# A helical minibinder at the surface of a YhcH/YjgK/YiaL family protein

The binder covers a patch of loops, strands and a short helical segment on a YhcH/YjgK/YiaL family protein from Fusobacteriaceae. This surface mixes aromatic and aliphatic side chains with polar and charged ones.

Target sequence: MIFGQMNELKFYKGISSGLDMAIEAIENGSYINGVVGKNELDGDNVFFNLQECKTKVLEECFFEGHKKYIDIHVVIDGEEGIGYSLKDSLKEKTEYNEESDFQVLEGTEEYRLNMTKDNFLIVFPDEPHMPLIAKNNEPKELKKVVFKIKY

Starting binder sequence: GEDEIKRLLVEIALDLADKYLAKKFKKAFREYFEEYFGDEISEENLDELLDDLYYYFAYFKDQVKYASEKDREKQINMLMRIMKKQVEKAKNK

Predicted starting complex, target first:
């Protein structure tokens, strides 16, 4: 995983054309005015999901796993905690479902990343993460995007 | 039947009161599964089934809620296939 300040995102160009496309959309700000739901940059190869939601108390959060896409998490408004643990420290709860590219894992976060509009989080396939954690366990409004880059 | 499950998924996804989403989902689908599979799935296996199905629903609910008509049908059909697989797994435990 890569956690950094938004102005450092340019340093990660050159890994793949899909990742470059997502980074450029973040740098030019085009994601801010997206529609709630799916916004395609290159069909199913590169898109972002825009979410208007609330953060949750920790017991309502869960680790999710993905194998087909790189995620870039970016906050538009509000803040969230994203829990992170190495896969080997977690227990699989559901079987990985290939059609949905989704699995649930159980365990305690080894790290909690404080996401605001000023930073980003890149997670690669097979890197479990637990988004939507409420600061101080107090649910609040959140507007965010998750870029999906086919791996 | 299948059409009834699809309608429940959409109805719950469109519910604006996210605070009790897990409880609403599990209550609605517990009643449905008890009616149609009550003799085939133990209560312990039913609890586990409902927890697992809720994770898929919670993850995909916005894709159902805000999708175009075509994309919504695709997502609902995927959720239906997942549900059918998980129900069969719960029957065989």
């Amino acid at each position: 995983m890569i956690f950094g300040q938004m102005n450092e995102l340019k340093f990660y160009k050159g890994i793949s054309s899909g990742l470059d496309m997502a980074i450029e959309a973040i740098e030019n700000g085009s994601y801010i005015n997206g529609v709630v739901g799916k916004n395609e940059l290159d069909g199913d190869n590169v898109f972002f999901n825009l979410q208007e939601c609330k953060t949750k108390v920790l017991e309502e959060c869960f680790f999710e796993g993905h194998k087909k896409y790189i995620d870039i998490h970016v906050v538009i408004d509000g803040e969230e905690g994203i829990g992170y643990s190495l896969k080997d420290s977690l227990k699989e709860k559901t079987e990985y479902n290939e059609e949905s590219d989704f699995q649930v894992l159980e365990g305690t976060e080894e790290y909690r990343l404080n996401m605001t509009k000023d930073n980003f989080l890149i997670v690669f396939p097979d890197e479990p993460h637990m988004p939507l954690i409420a600061k101080n366990n107090e649910p609040k409004e959140l507007k965010k995007v998750v870029f999906k880059i086919k791996y | 039947g299948e059409d009834e499950i699809k309608r429940l998924l959409v109805e719950i996804a469109l519910d604006l009161a996210d605070k009790y989403l897990a409880k609403k989902f599990k209550k609605a689908f517990r009643e449905y599964f008890e009616e149609y599979f009550g003799d085939e799935i133990s209560e312990e296996n039913l609890d586990e089934l409902l927890d697992d199905l809720y994770y898929y629903f919670a993850y995909f609910k916005d894709q159902v809620k805000y999708a175009s008509e075509k994309d919504r049908e695709k997502q609902i059909n995927m959720l239906m296939r997942i549900m059918k697989k998980q129900v069969e797994k719960a029957k065989n435990k």

All structures and outcomes described here are computed from models of the binding interface, and none is measured.

At the start, the binder's third helix supplies most of the contacts, through Asp52, Tyr55, Tyr56, Ala58, Tyr59, Phe60 and Tyr66. Its fourth helix adds Met78, Arg81 and Ile82. Each round mutates the working design, meaning the best binder so far, and is compared with it.

## The contact faces of helices 3 and 4

Round 1 combines R81L, I82V and K89A, and ranks worse. In the working design, binder Arg81 forms a salt bridge with target Glu99, Ile82 rests against target Asn97, and Lys89 grazes target Glu95. The variant cannot be placed reliably, perhaps because it loses two positive charges beside an acidic loop.

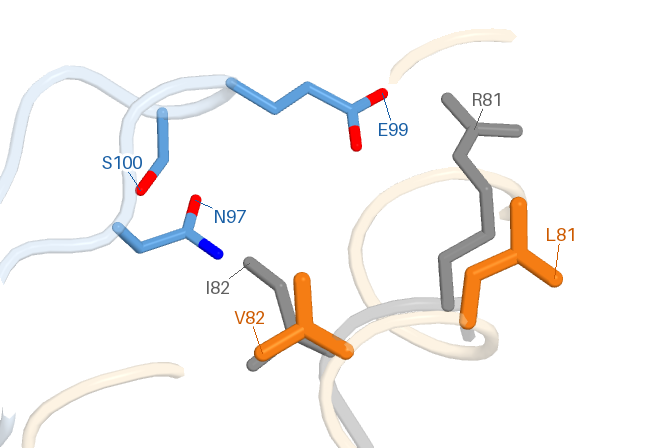
I82V and R81L are overlaid on the earlier pose near target Asn97 and Glu99, with old side chains gray, new ones orange and target residues blue. The close-ups each come from a single predicted structure, whose polar contacts are dashed; the text goes by what most predictions agree on, which may be fewer bonds.

With Y55E, D62L and Y66W in round 2, predicted affinity falls. Binder Tyr55 lies against target Phe62, Lys93 and Val104, Tyr66 meets target Val36, and Asp62 has no consistent partner. No dependable binding mode emerges, and the cost of putting glutamate in a largely nonpolar site is one plausible reason.

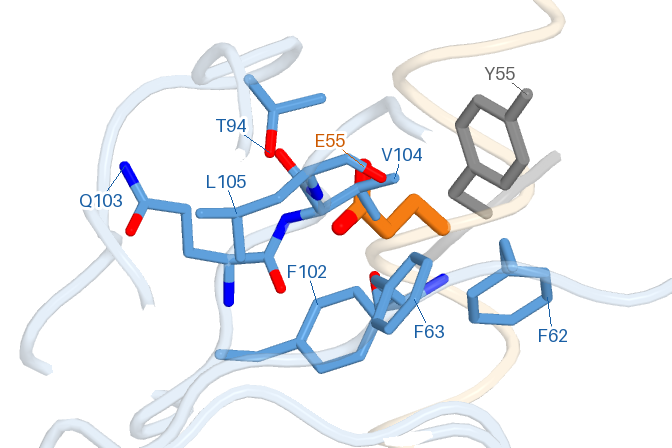
Y55E is superimposed on the earlier pose beside target Phe62, Phe102 and Val104.

Round 3, Y55F with Y59F, is predicted to be damaging. Each mutation removes only a hydroxyl, yet the binder's placement becomes uncertain. Binder Tyr59 contacts target Glu64 and Phe102 and hydrogen-bonds to target His66. A phenylalanine side chain cannot make that bond, which may explain part of the loss.

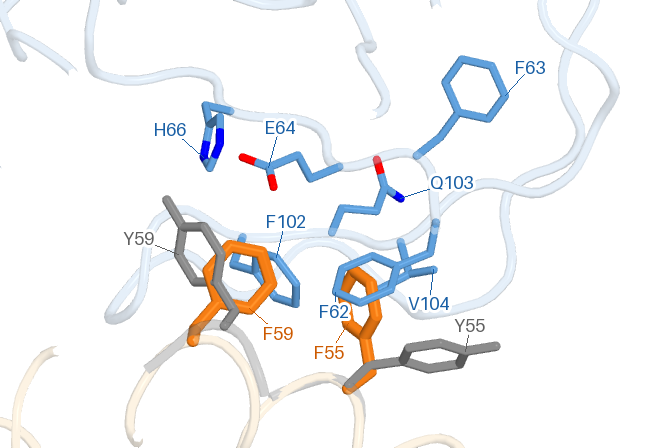
Y55F and Y59F are overlaid on the earlier pose near target Phe62, Glu64 and His66.

Y59S and F60Y rank worse in round 4. Serine is probably too short to reach the partners of binder Tyr59, while F60Y adds a hydroxyl to a ring lying against target Ser100 and Phe102. The modelled complex is too uncertain to confirm either effect.

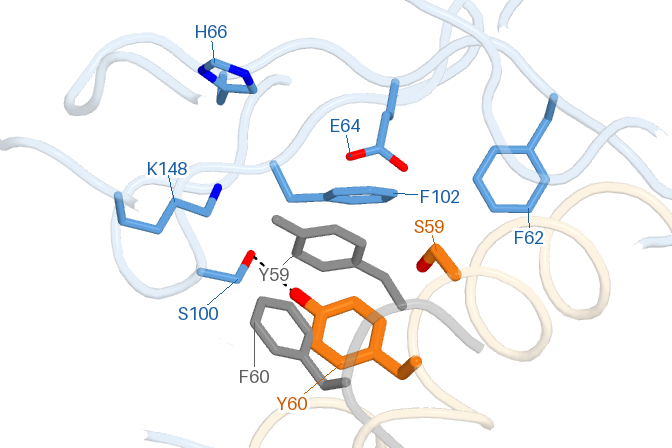
Y59S and F60Y appear with target Glu64, His66, Ser100 and Phe102.

Round 5 introduces A58F and D62S, and predicted affinity falls. The methyl group of binder Ala58 touches target Phe62, so a whole ring may crowd the helix away. The variant has no reliable pose in which to check this.

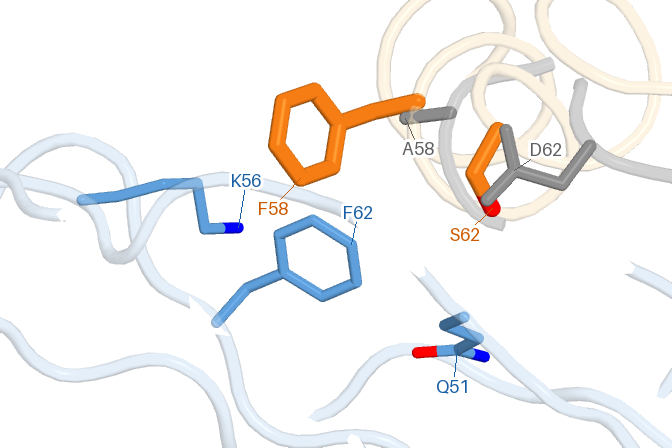
A58F and D62S are shown with target Gln51, Lys56 and Phe62.

In round 6, D52Y, Y55V and D62T are predicted to be damaging. Binder Asp52, which sits against target Thr94, becomes bulky and neutral, while position 55 offers less surface to target Phe62 and Val104. Either change could contribute to the poorly defined complex.

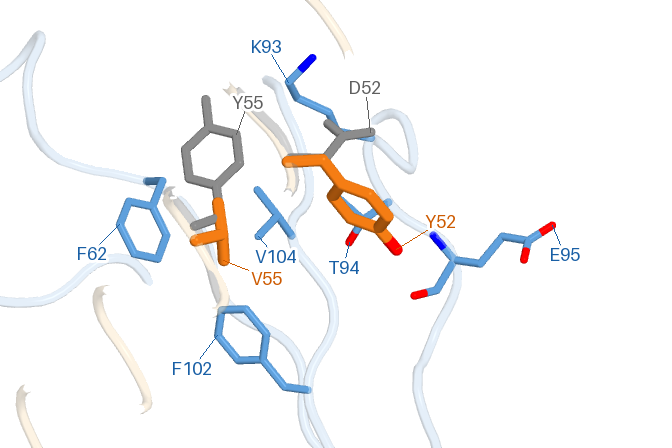
D52Y and Y55V are laid over the earlier pose near target Phe62, Lys93, Thr94 and Val104.

Round 7 makes Y59M, Y66M and I82Y, which rank worse. Methionine lacks the polar tip that binder Tyr59 presents to target His66. The other mutations remove a ring beside target Val36 and add one beside target Asn97. The resulting contacts cannot be assigned with confidence.

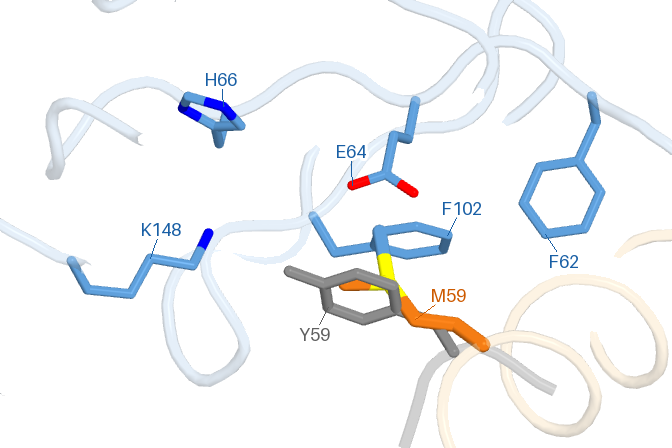
Y59M is shown among target Glu64, His66 and Phe102.

Predicted affinity falls with D52S, A58G and F60I in round 8. All three shrink binder side chains that touch the target, at its Thr94, Phe62 and Phe102 respectively. Thinner packing, together with glycine's tendency to weaken helices, may be why no clear binding mode is found.

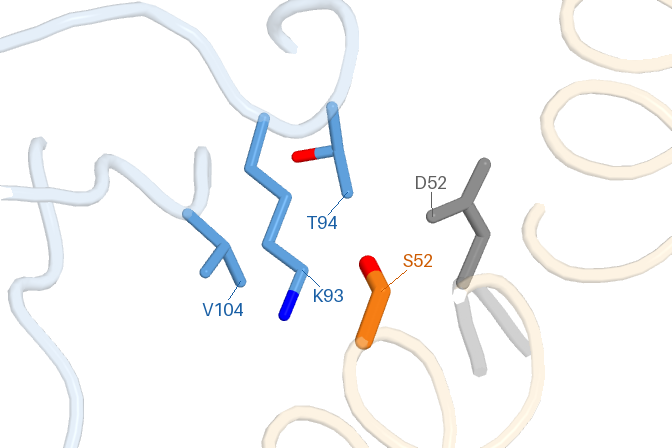
D52S appears beside target Lys93, Thr94 and Val104.

Round 9 pairs D52G with K74T and ranks worse. Binder Lys74 has no lasting target contact, whereas glycine at 52 removes the side chain that meets target Thr94 and may loosen helix 3. With the variant's placement unresolved, this remains an inference.

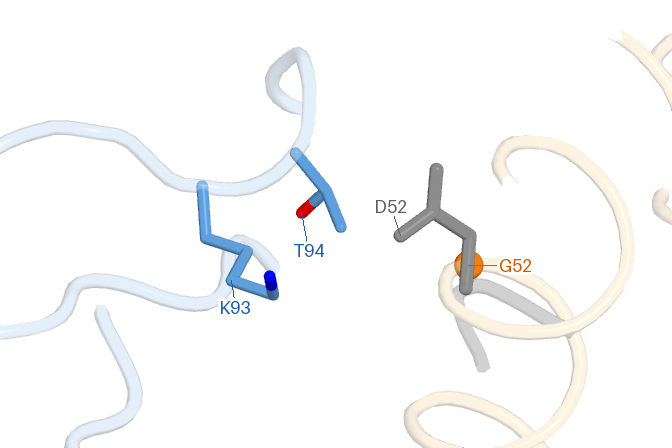
D52G is shown next to target Lys93 and Thr94.

D52A, Y55V and K74S, in round 10, are predicted to be damaging. Alanine suits a helix better than glycine, but the complex is again ill defined, possibly because binder positions 52 and 55 both lose reach toward the target. The starting sequence remains the working design.

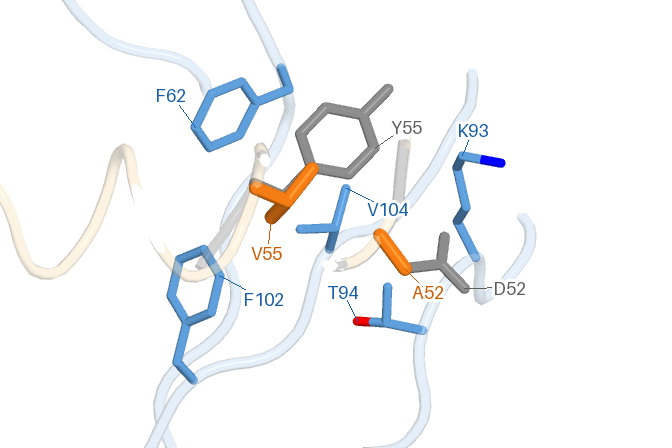
D52A and Y55V are overlaid on the earlier pose near target Phe62, Thr94 and Val104.

## The hydrophobic center and its charged neighbors

Round 11 introduces D51E, Y59K and Q86M, and predicted affinity rises. Binder Lys59 gives up the tyrosine's hydrogen bond to target His66, but still lies along target Phe102 and Glu64 and now forms a salt bridge with the latter. Its nonpolar stem and charged tip may supply a combination that phenylalanine, serine and methionine lack.

Binder Glu51 forms a salt bridge with target Lys93, which the shorter aspartate does not, and binder Met86 just brushes target Thr94. Binder Tyr56 also moves its hydrogen bond from the backbone of target Glu95 to that of Phe102. The gain cannot be assigned to one mutation, and all three are carried forward.

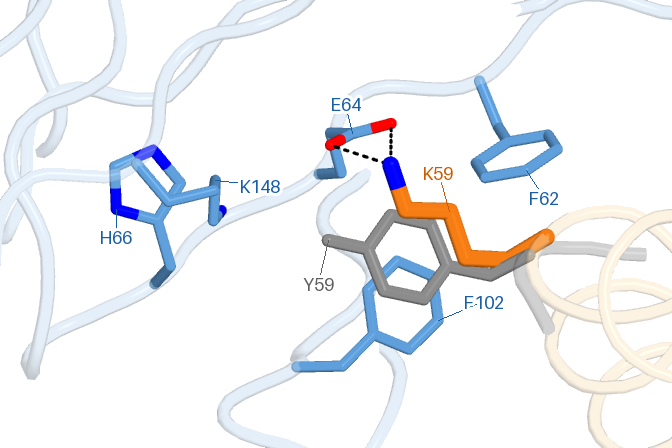
Y59K is shown with target Glu64, His66 and Phe102.

Y55I, Y66V and I82T rank far worse in round 12. Binder tyrosines facing target Phe62 and Val36 give way to β-branched residues, which are less comfortable in helices, and the side chain next to target Asn97 turns polar. These are possible causes only, since the variant finds no trustworthy pose.

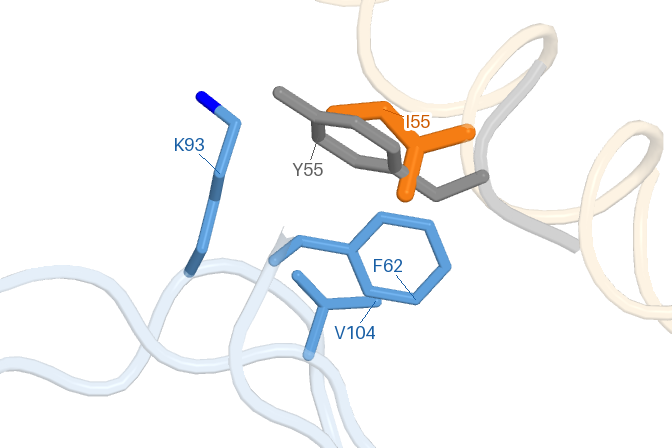
Y55I appears against target Phe62, Lys93 and Val104.

In round 13, K19E and R81K make predicted affinity fall steeply. Binder Lys19 lies at the fringe of target Glu60, where a negative charge could be repelled. Lysine at 81 keeps its charge but may not reproduce arginine's pairing with target Glu99. The new contacts are too uncertain to separate these explanations.

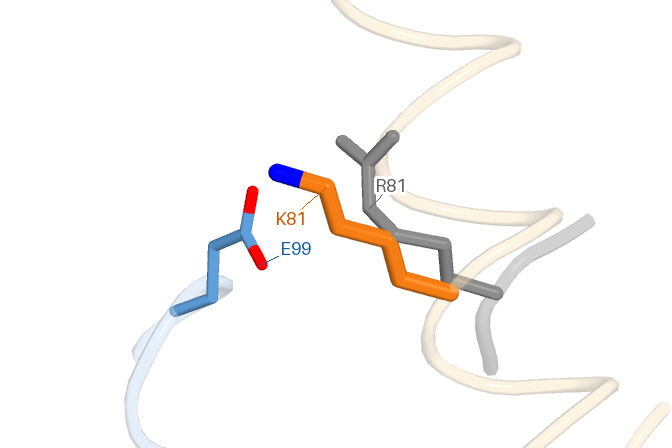
R81K is shown opposite target Glu99.

Round 14, comprising Y56R, Y66R and I82V, is predicted to be severely damaging. Binder Tyr56 nestles among target Thr94, Asn97 and Phe102 while hydrogen-bonding to the Phe102 backbone. Flexible arginine is probably a poor substitute both there and against target Val36, and the binder loses its well-defined placement.

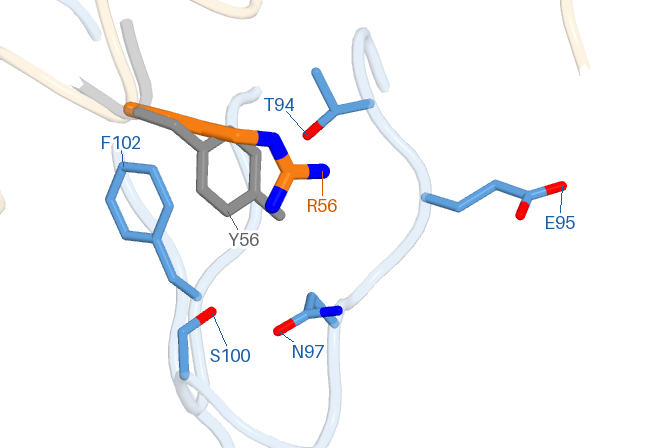
Y56R is superimposed on the earlier pose near target Thr94, Asn97 and Phe102.

Y55L and I82V rank better in round 15. Binder Leu55 keeps the tyrosine's partners, target Phe62, Lys93 and Val104, while Val82 only skims target Asn97. Binder Glu51 loses its salt bridge to target Lys93, so the contacts do not readily explain the gain. Leucine may fit this helical site better than valine or isoleucine, although none is tested alone. Both mutations join the working design.

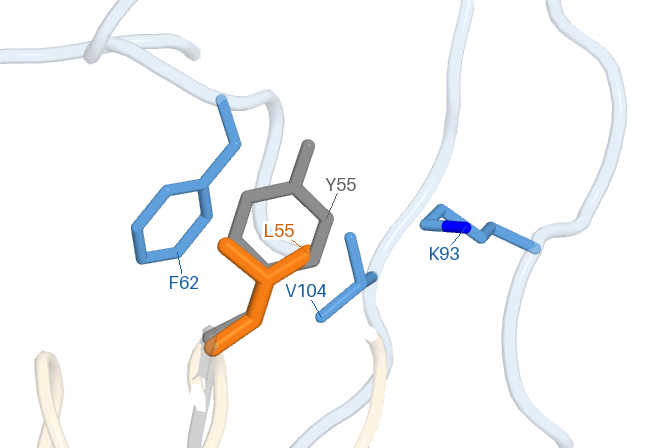
Y55L appears against target Phe62, Lys93 and Val104.

## The rim of the interface

Round 16 applies E51R, Y66R and K89T, and predicted affinity falls sharply. In the working design, binder Lys89 now forms a salt bridge with target Glu95, which threonine cannot retain. Binder Arg51 would also bring a like charge near target Lys93, and Arg66 replaces the ring on target Val36. All may contribute, but the variant's binding mode is unresolved.

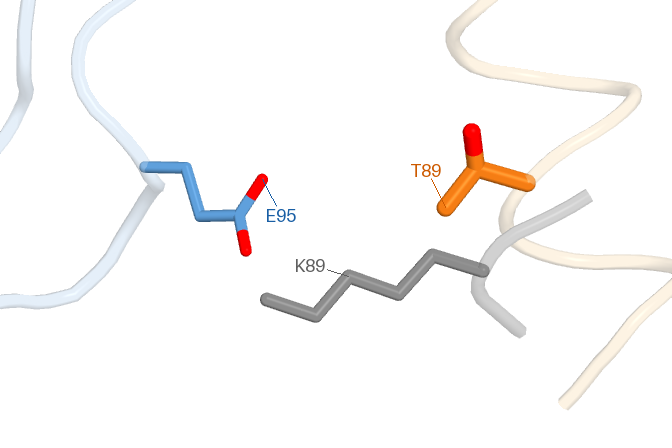
K89T is laid over the earlier pose beside target Glu95.

E11L, A22R and N77K, in round 17, are predicted to be strongly advantageous. Whereas binder Ala22 has no regular partner, Arg22 hydrogen-bonds to the backbone of target Glu59 and uses its own backbone to bond with target Glu60. That glutamate also gains packing from binder Leu21 and a hydrogen bond from binder Tyr54, while binder Met86 leaves target Thr94.

The new anchor at the start of helix 2 is the likeliest source of the gain. Binder positions 11 and 77 make no persistent target contact before or after, although they could act indirectly. All three mutations are kept.

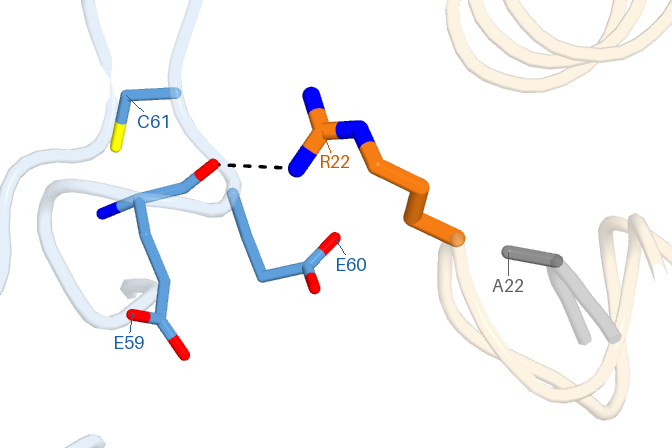
A22R is shown with target Glu59, Glu60 and Cys61.

Round 18 combines D52Y with Y66M and ranks far worse. Binder Tyr52 lies against target Lys93 and Thr94 and hydrogen-bonds to the Lys93 backbone, but forfeits the salt bridge that Asp52 by now makes with that lysine. Binder Met66 keeps the contact with target Val36 and adds Gly37.

Although binder Glu51 regains its salt bridge to target Lys93, binder Arg22 ends up close to that same positive charge, and binder Tyr56 loses a hydrogen bond to target Ser100. These costs may outweigh the added packing. Neither mutation is kept.

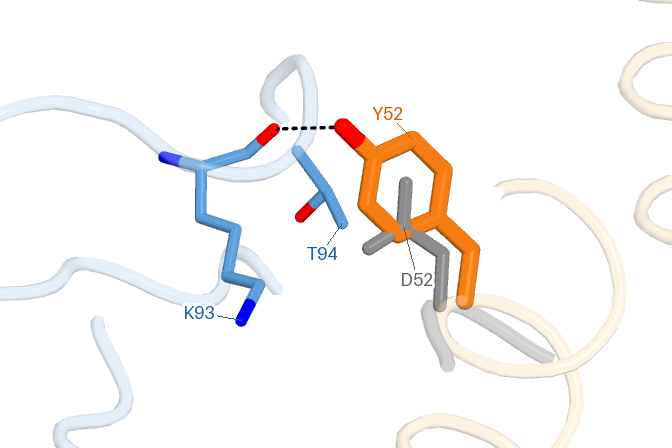
D52Y appears beside target Lys93 and Thr94.

## The interface as a whole

The best design is the product of round 17, which ranks far better than the start. It carries E11L, A22R, D51E, Y55L, Y59K, N77K, I82V and Q86M.

Final binder sequence: GEDEIKRLLVLIALDLADKYLRKKFKKAFREYFEEYFGDEISEENLDELLEDLYLYFAKFKDQVKYASEKDREKQIKMLMRVMKKMVEKAKNK

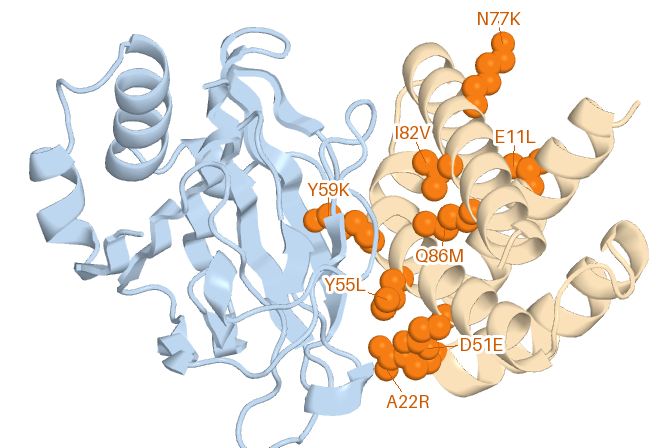
The whole final complex shows the target in pale blue and the binder in pale orange, with side chains that differ from the start as orange spheres.

The predictions favor a binder helix that covers target Phe62, Phe102 and Val104, using leucine at binder position 55, a hydrogen-bonding tyrosine at 56 and phenylalanine at 60. Tyrosine at binder position 66 extends this packing to target Val36.

Around that center, they favor complementary charges: binder Lys59, Arg81 and Lys89 opposite target Glu64, Glu99 and Glu95, and binder Asp52 opposite target Lys93. The largest predicted gain accompanies an added anchor on target Glu59 and Glu60, formed by binder Arg22 with Leu21 and Tyr54.

The models disfavor variants that replace binder Asp52, Tyr56, Ala58, Phe60, Tyr66, Arg81 or Lys89, put an acidic or β-branched residue at 55, or leave position 59 without a long, polar-tipped side chain. Because every mutation is tested in combination, these preferences are firmer as an overall pattern than at any single position.